# Fitting an antibody to a PqqD family chaperone

How does an antibody grip a surface where oily side chains lie beside acidic ones? Burying hydrocarbon is favorable, but taking water away from a carboxylate is costly unless a polar partner replaces it. This is the problem posed by a largely helical site on our target, the PqqD family peptide modification chaperone from Paenibacillus macerans.

Target sequence: MSNICKKIKSPCHKVQDDLYLVLSPVGNMVALNESLYFIWDNCNGRKSSHDMAVKLYDLCTNKHEININQMESDIDDAIVSLLEDQLIVRV

Starting antibody Fv, heavy and light variable domains: VH: EVQLQQSGAELVRPGASVKLSCTASGFTISLVRLHWVKQRPEQGLEWIGRILVMFGIRRYAPKFQDKATITADTSSNTAYLQLSSLTSEDTAVYYCTRDDNDQTNALAYWGQGTTLTVSS VL: DIQMTQTTSSLSASLGDRVTISCRASQDISKHVNWYQQKPDGTVKLLIYYASNLQSGVPSRFSGSGSGTDYSLTISNLEQEDIATYFCQQTRRIPFTFGGGTKLEIK

Folding the sequences together gives this model.
């Protein structure tokens, strides 16, 4: 099972708060919110879902409401979504 | 205390659109998955879809892919279900639900339901 | 899509009885089944998750069992407050489909 992904080099612009547009390799314009953009940007061919969950957890101000295992699972769903949109590849 | 407070009953005409709301209290919606469930009179429950609020990722049952749009506004702690091109088949009670277990997707908390009536 | 079948749509039983409600999946769901109770007023609550785990705050007279495609909810020592409709739901694959429900009445 490979949980490690690398983002595909793609044009990306922040068009407003909480909205990034990324042009996929097949020509689709994909909208990412701030958090999903963070996951996409952190897919560097080395980070696991757990590594990204730790990073995202460290940035949150409401840590007492967060279960890191649940966050890791949500990041796995984010990776599936990014794979479907062809913004990342498994390595 | 966890609560999901849904908007009031709606009476709308065929062909219109409607947007139902679900306001959360006792928790932050960006940290959970929210689901919507339909129940027509004297019928069972149908899963419409869910949103992973933190990432804005939506999944729908195929039947609802072109009917429903699930959104959320983290600043108001509110989720929405928009239904388009309404027909009599959309007359139902709509429930907002929360799961917080990623492997079971068990719907542990339910709103009170919103009755939608589509009538000419 | 995975179909969930509750062949018994209505069930009548006496106070104190042991009642079993069955649910069958159209394919193996590996215990990814949850059970819900809907009271006559429309209120819904989770009873059992992952086939056999009792949700917090649910009376121990409720239990769940099963594997593969065949699952059941058992209510021991039936009480008046158990008048409701019971639904199973699979969560193995989207869409997370429900059974058709089993309405329980006290005779």
């Amino acid at each position: 099972m490979s949980n490690i992904c690398k983002k595909i080099k793609s044009p990306c612009h922040k068009v407003q708060d909480d909205l990034y547009l990324v042009l996929s390799p097949v020509g689709n314009m994909v909208a990412l919110n701030e958090s999903l953009y963070f996951i996409w940007d952190n897919c560097n061919g080395r980070k696991s879902s757990h590594d990204m969950a730790v990073k995202l957890y460290d940035l949150c101000t409401n840590k007492h409401e967060i279960n890191i295992n649940q966050m890791e699972s949500d990041i796995d769903d984010a990776i599936v979504s990014l794979l479907e949109d062809q913004l990342i590849v498994r390595v | 205390e966890v609560q999901l407070q849904q908007s009031g009953a709606e009476l709308v005409r065929p062909g219109a659109s409607v947007k139902l709301s679900c306001t959360a209290s006792g928790f932050t919606i960006s940290l959970v998955r929210l689901h919507w469930v339909k129940q027509r009179p004297e019928q069972g429950l149908e899963w419409i879809g869910r949103i992973l609020v933190m990432f804005g990722i939506r999944r729908y049952a195929p039947k609802f892919q072109d009917k429903a749009t699930i959104t959320a506004d983290t600043s108001s702690n509110t989720a929405y279900l928009q239904l388009s091109s309404l027909t009599s088949e959309d007359t139902a009670v709509y429930y907002c639900t929360r799961d917080d277990n990623d492997q079971t997707n068990a719907l542990a908390y339910w709103g009170q339901g919103t009755t939608l009536t589509v009538s000419s | 899509d995975i179909q969930m079948t509750q062949t018994t749509s209505s069930l009548s039983a006496s106070l104190g009885d042991r009642v079993t409600i069955s649910c069958r999946a159209s394919q193996d769901i590996s215990k990814h089944v949850n059970w819900y109770q809907q009271k006559p007023d429309g209120t819904v609550k989770l009873l059992i998750y992952y086939a056999s785990n009792l949700q917090s705050g649910v009376p121990s007279r409720f239990s769940g069992s099963g594997s593969g495609t065949d699952y059941s909810l058992t209510i021991s020592n039936l009480e008046q407050e158990d008048i409701a409709t019971y639904f199973c739901q699979q969560t193995r694959r989207i869409p997370f489909t429900f059974g058709g429900g089993t309405k329980l009445e006290i005779k």

All structures and outcomes here are computed predictions, so real binding may differ. Numbering is sequential along each chain and follows no antibody scheme. Each trial alters the parent sequence, the best design so far, and its swaps carry forward only if they improve on it.

## 1. Heavy L31D and F55D

Heavy Leu31 in CDR-H1 rests against target Glu65 and Ile66, while heavy Phe55 in CDR-H2 nestles among target Ser35, Leu36, Ile39, Leu56, Asp74, Ile75 and Ala78. What happens when both become aspartate?

Result: Predicted binding is much weaker, and the antibody cannot be placed reliably. Burying a charge in a mostly hydrophobic pocket is probably costly, though either aspartate could also repel nearby acids.

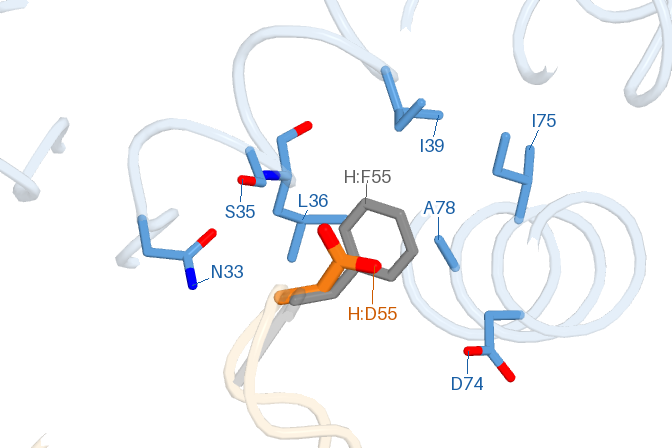
Heavy F55D is laid onto the earlier pose, with the old side chain gray, the new one orange, and target residues including Leu36, Ile39 and Ile75 blue. The close-ups each come from a single predicted structure, whose polar contacts are dashed; the text goes by what most predictions agree on, which may be fewer bonds.

## 2. Heavy F27Y and R33N

In CDR-H1, heavy Phe27 grazes target Glu65, and heavy Arg33 forms salt bridges with target Asp74 and Asp77. How do tyrosine and asparagine fare in their places?

Result: The pair is computed to be strongly unfavorable. No dependable complex emerges. Lost charge pairing is the likelier cause, although neither swap is tested alone.

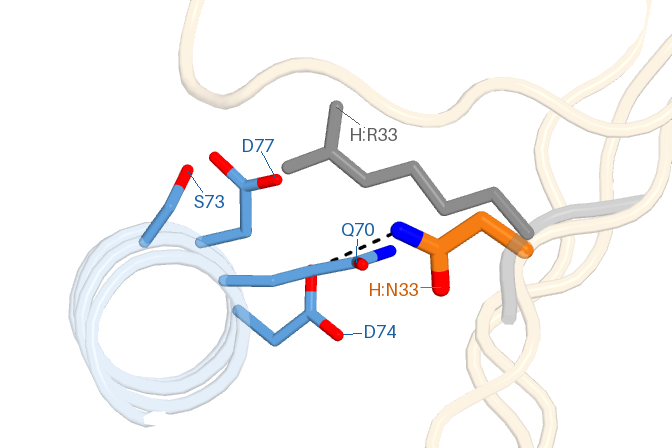
Heavy R33N is shown with target Gln70, Ser73, Asp74 and Asp77.

## 3. Heavy F55Y and R59I

Heavy Phe55 occupies the hydrophobic pocket, and heavy Arg59, also in CDR-H2, pairs with target Glu84. What if the ring gains a hydroxyl and the arginine becomes isoleucine?

Result: This is predicted to be very harmful, leaving the binding arrangement uncertain. The hydroxyl may lack a partner in the pocket, and isoleucine cannot form a salt bridge.

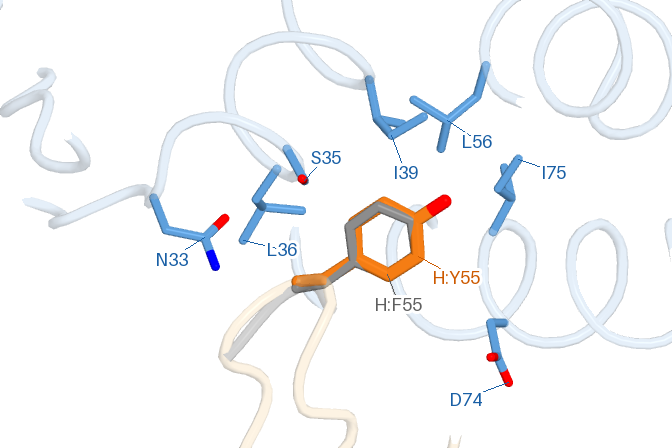
Heavy F55Y is laid onto the earlier pose among target Leu36, Ile39, Leu56 and Ile75.

## 4. Heavy L31V and R59S

Heavy Leu31 touches target Glu65 and Ile66, and heavy Arg59 reaches target Glu84. What does shortening them to valine and serine do?

Result: The swaps are predicted to be harmless but bring no gain, so neither is kept. Heavy Val31 still meets target Ile66, while heavy Ser59 finds no lasting partner. That salt bridge appears dispensable, which casts suspicion on the tyrosine in trial 3.

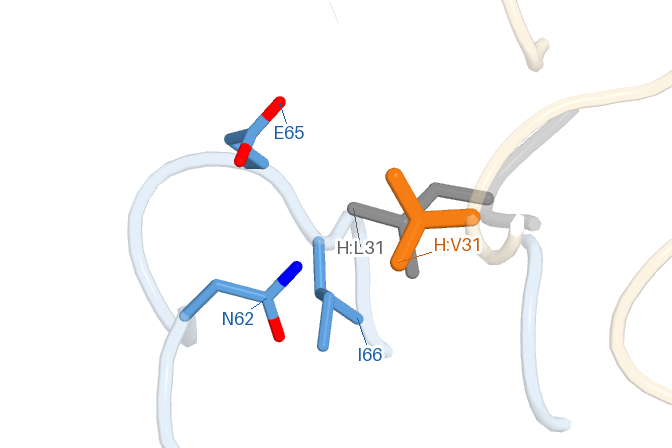
Heavy L31V appears beside target Asn62, Glu65 and Ile66.

## 5. Heavy L52P and G56A

Within CDR-H2, heavy Leu52 leans on target Asp74, and heavy Gly56 brushes target Asn33. How does the loop respond to proline and alanine?

Result: Predicted binding is far weaker. There is no trustworthy structure to inspect, but both swaps restrict the backbone and might distort the loop carrying heavy Phe55.

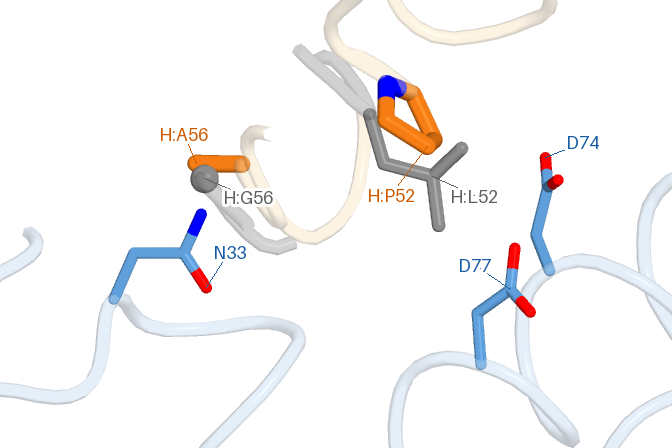
Heavy L52P and G56A are shown with target Asn33, Asp74 and Asp77.

## 6. Heavy T28V and L52M

Heavy Thr28 in CDR-H1 hydrogen-bonds to target Glu65 through both backbone and side chain, and heavy Leu52 contacts target Asp74. What follows from valine and methionine here?

Result: The combination is computed to be highly unfavorable. Heavy Val28 only skims target Asn62 and Glu65, while heavy Met52 lies against target Asp74 and Asp77. The lost hydrogen bonds are a plausible cause, though methionine may contribute.

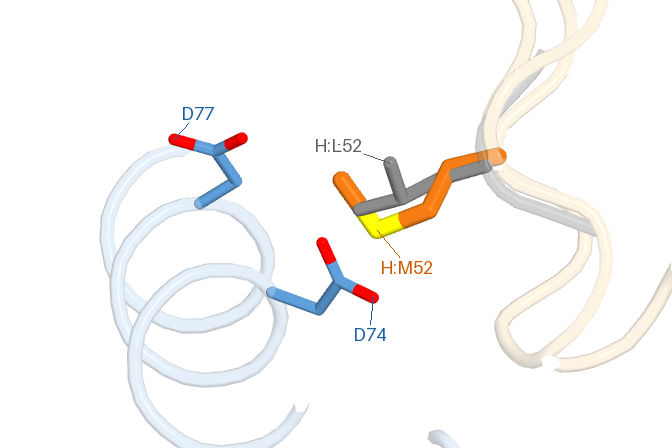
Heavy L52M appears beside target Asp74 and Asp77.

## 7. Heavy V53I and I57P

In CDR-H2, heavy Val53 hardly reaches target Asn33, whereas heavy Ile57 sits against target Leu36, Ala78 and Ser81. What if they become isoleucine and proline, respectively?

Result: Together they are predicted to be very harmful, and no reliable binding mode is found. Proline may cost hydrophobic contact or bend the loop, but its effect is not isolated.

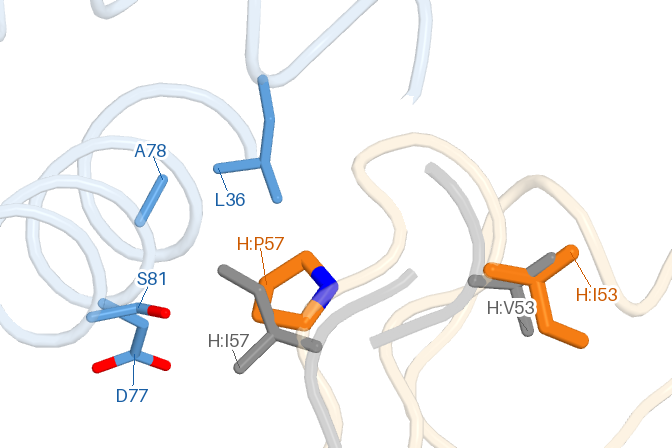
Heavy I57P and V53I are shown with target Leu36, Asp77, Ala78 and Ser81.

## 8. Heavy F55Q and D102S

Heavy Phe55 fills the pocket, while heavy Asp102 in CDR-H3 touches and hydrogen-bonds to target Ser73. How do glutamine and serine compare?

Result: Predicted binding is much weaker, with the antibody's placement in doubt. Every polar replacement of heavy Phe55 accompanies a large loss, suggesting a preference for a nonpolar ring, although each comes with another swap.

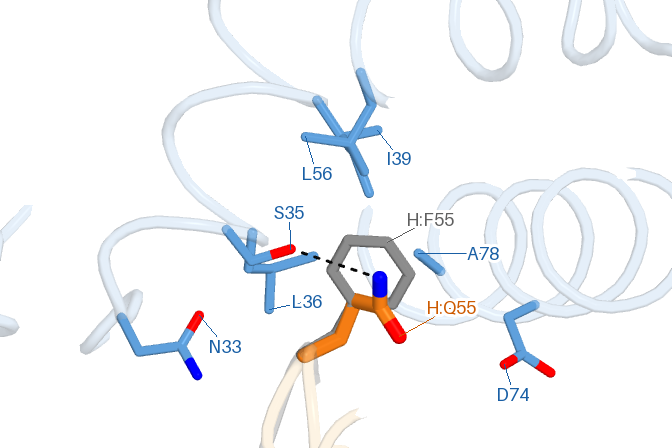
Heavy F55Q appears among target Leu36, Ile39, Leu56 and Ala78.

## 9. Heavy L52R

Heavy Leu52 presents hydrocarbon to the acidic target Asp74. What does a positively charged arginine do there?

Result: This swap alone is computed to be strongly unfavorable, and it yields no convincing complex. Heavy Arg33 and Arg50 already serve this acidic patch, so another long cation may crowd or repel them.

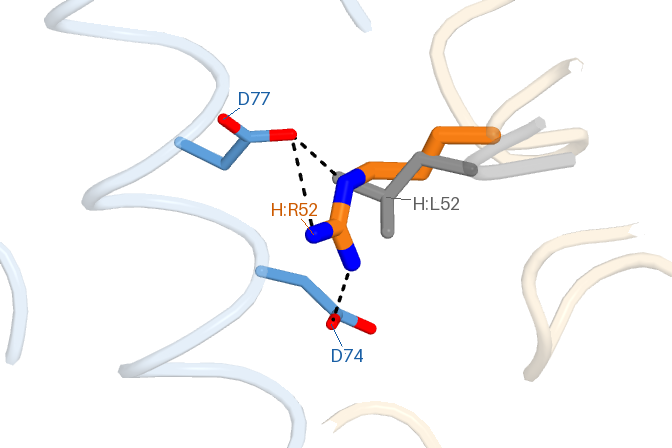
Heavy L52R is shown with target Asp74 and Asp77.

## 10. Heavy R50L and G56K

Heavy Arg50 in CDR-H2 forms a salt bridge with target Asp77, and heavy Gly56 lightly touches target Asn33. What if leucine removes the first position's charge and lysine adds one at the second?

Result: Predicted binding is far weaker. The geometry is unresolved, but leucine cannot sustain the salt bridge, and lysine may add a cost of its own.

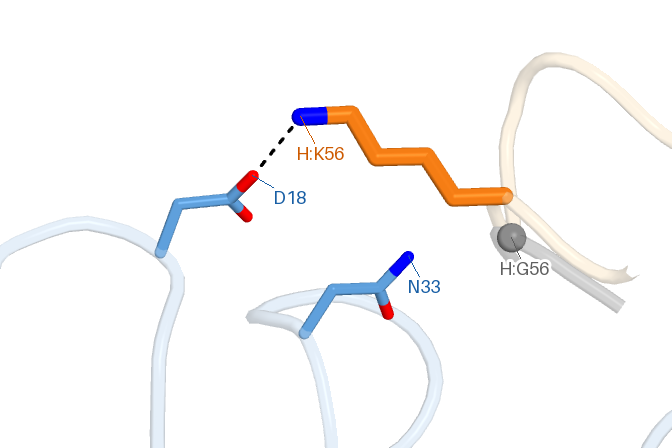
Heavy G56K appears with target Asp18 and Asn33.

## 11. Heavy L31V and I57P

Heavy Leu31 meets target Glu65 and Ile66, and heavy Ile57 covers target Leu36, Ala78 and Ser81. How do valine and proline behave in this pairing?

Result: They are predicted to be very harmful. Heavy Val31 retains leucine's contacts, but heavy Pro57 loses target Ala78. Heavy Arg59 parts from target Glu84, and heavy Phe55 gains a backbone hydrogen bond to target Asn33. Since L31V is tolerated in trial 4, proline reshaping CDR-H2 is the likelier explanation.

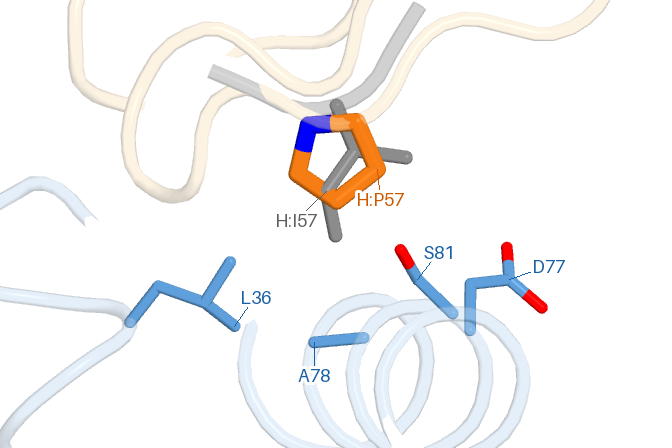
Heavy I57P is shown with target Leu36, Asp77, Ala78 and Ser81.

## 12. Heavy L52K and D102K

Heavy Leu52 adjoins target Asp74, and heavy Asp102 hydrogen-bonds to target Ser73. What does lysine at both positions bring?

Result: The pair is computed to be highly unfavorable. Heavy Lys52 forms salt bridges with target Asp74 and Asp77, and heavy Met54 gains a backbone hydrogen bond to target Ser35. However, heavy Lys102 merely grazes target Gln70, and heavy Arg59 loses target Glu84. The new ion pairs may not repay the costs of shedding water and losing other contacts.

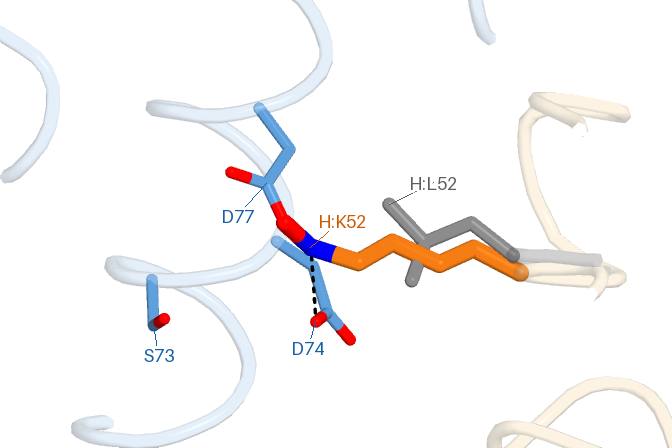
Heavy L52K appears beside target Ser73, Asp74 and Asp77.

## 13. Heavy G56L

Heavy Gly56, having no side chain, makes only slight contact with target Asn33. What happens when it becomes leucine?

Result: Predicted binding is essentially unchanged, so the parent sequence keeps glycine. The leucine settles against target Asn33. This position apparently has room, which points toward L52P and R50L as the main liabilities in trials 5 and 10.

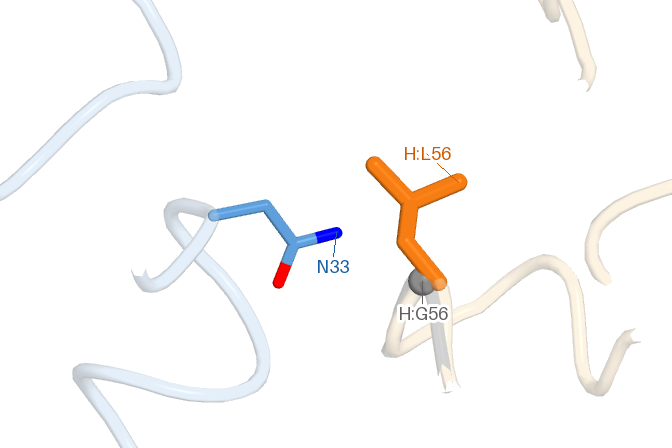
Heavy G56L is shown beside target Asn33.

## 14. Heavy R50Y

Heavy Arg50 pairs its charge with target Asp77. How does tyrosine serve in its place?

Result: Predicted binding is weaker, and arginine stays. Heavy Tyr50 hydrogen-bonds to the same aspartate, but a neutral hydroxyl probably compensates the carboxylate less well than a cation does.

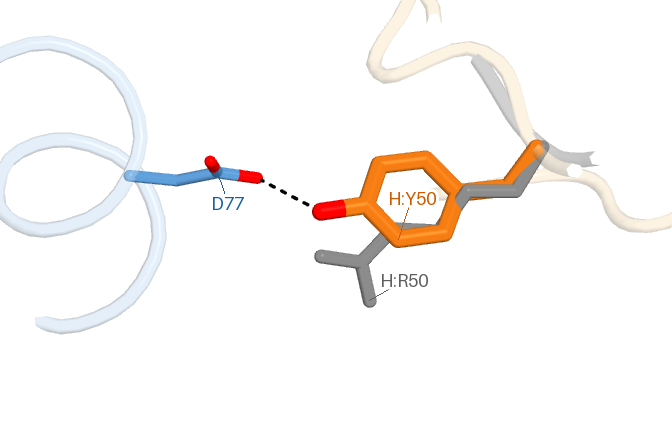
Heavy R50Y appears with target Asp77.

## 15. Heavy L52H and M54I

Heavy Leu52 touches target Asp74, while nearby heavy Met54 rests on target Met71 and makes a backbone hydrogen bond to target Asn33. What do histidine and isoleucine change?

Result: The swaps are predicted to be very harmful, and the complex is poorly defined. A polar ring at heavy position 52 or early branching at 54 could disturb the loop's fit.

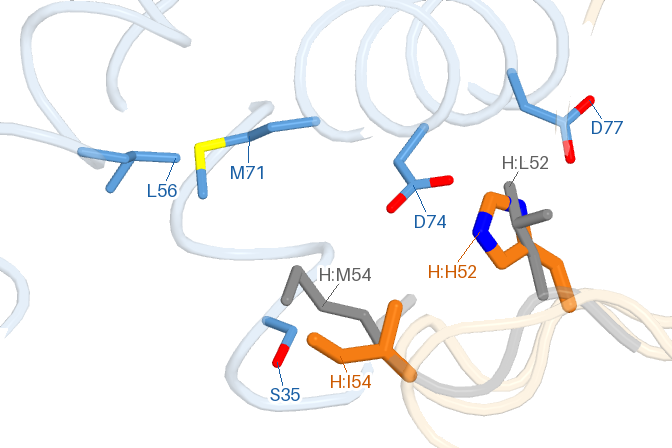
Heavy L52H and M54I are shown with target Ser35, Leu56, Met71, Asp74 and Asp77.

## 16. Heavy L31H and N101P

Heavy Leu31 lies against target Glu65 and Ile66, and heavy Asn101 in CDR-H3 just reaches target Gln70. What comes of histidine and proline here?

Result: Predicted binding is stronger, and both swaps enter the parent sequence. Heavy His31 keeps contact with target Ile66. The backbone of heavy Pro101 hydrogen-bonds to target Asn67, heavy Asp102 also bonds to that asparagine, and heavy Met54 gains contact with target Leu56. Proline may steady CDR-H3 in a useful shape, but neither swap can claim the credit alone.

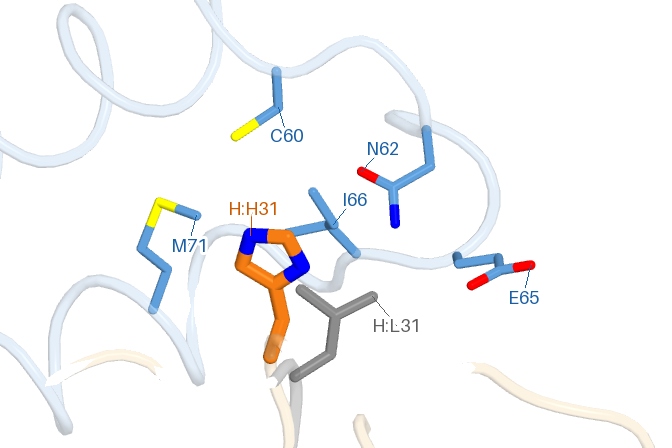
Heavy L31H appears among target Cys60, Asn62, Glu65, Ile66 and Met71.

## 17. Heavy D99Y

Heavy Asp99 in CDR-H3 has only glancing contact with target Gln70. What does a larger, aromatic tyrosine do?

Result: The swap is computed to be unfavorable and is dropped. Heavy Tyr99 presses against target Gln70, and heavy His31 gains a hydrogen bond to target Asn62, but heavy Pro101 loses its bond to target Asn67. Accommodating the ring may shift CDR-H3.

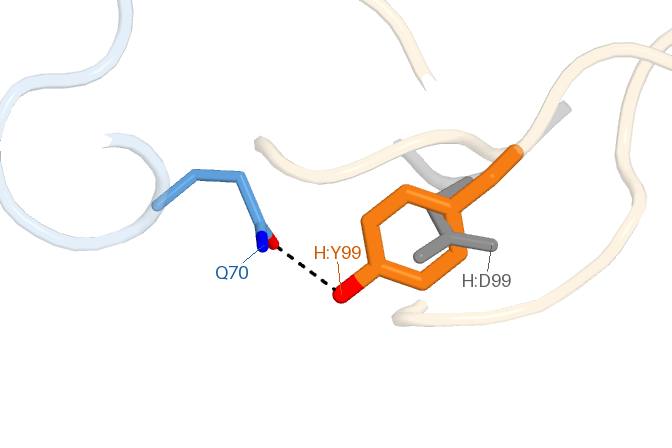
Heavy D99Y is shown beside target Gln70.

## 18. Heavy L52I

In the current parent sequence, heavy Leu52 lies against target Asp74 and Asp77. What difference does its isomer, isoleucine, make?

Result: The swap is predicted to be helpful and is kept. Heavy Ile52 touches the same residues, so the contacts do not explain the gain. Branching nearer the backbone may brace the loop.

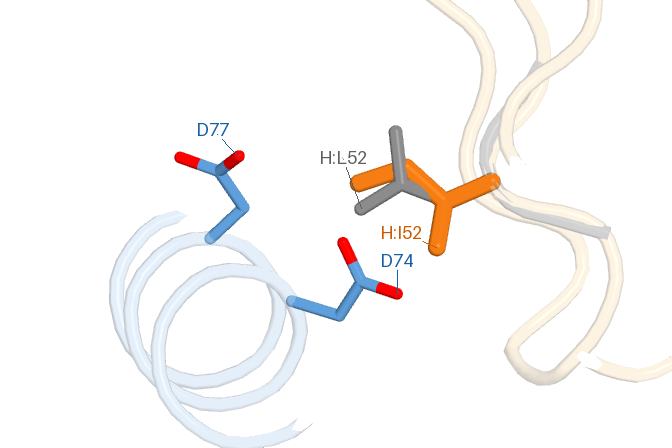
Heavy L52I appears with target Asp74 and Asp77.

## What does this target want from a binder?

The best design carries heavy L31H, L52I and N101P with an unchanged light chain. Its modelled interface is confident, and its predicted binding is much stronger than that of the starting design.

Final sequence: VH: EVQLQQSGAELVRPGASVKLSCTASGFTISHVRLHWVKQRPEQGLEWIGRIIVMFGIRRYAPKFQDKATITADTSSNTAYLQLSSLTSEDTAVYYCTRDDPDQTNALAYWGQGTTLTVSS VL: DIQMTQTTSSLSASLGDRVTISCRASQDISKHVNWYQQKPDGTVKLLIYYASNLQSGVPSRFSGSGSGTDYSLTISNLEQEDIATYFCQQTRRIPFTFGGGTKLEIK

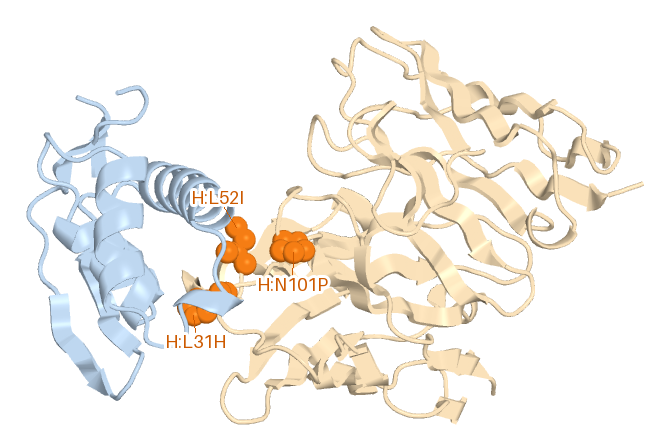
The whole final complex shows the target in pale blue and the binder in pale orange, with the side chains changed by heavy L31H, L52I and N101P as orange spheres.

The predictions favor a hydrophobic core supplied by CDR-H2: heavy Phe55 in the pocket around target Leu36, Ile39, Leu56 and Ile75, flanked by heavy Met54 and Ile57. Beside it, they favor arginines at heavy positions 33 and 50 to meet the acidic patch of target Asp74 and Asp77. Heavy position 52 faces those same acids, yet does best with a compact, branched hydrocarbon.

At the rim, the favored design hydrogen-bonds to target Asn62 and Glu65 through heavy Thr28, to target Asn62 through heavy His31, to target Asn67 through heavy Pro101 and Asp102, and to target Gln70 through heavy Thr104. Heavy positions 56 and 59 seem more forgiving.

Although much of the evidence comes from paired swaps, the predictions argue against polar groups at heavy position 55, neutral residues at 33 or 50, cations at 52, and proline at 52 or 57. They favor preserving the fit of each loop, since an added contact can come with weaker predicted binding.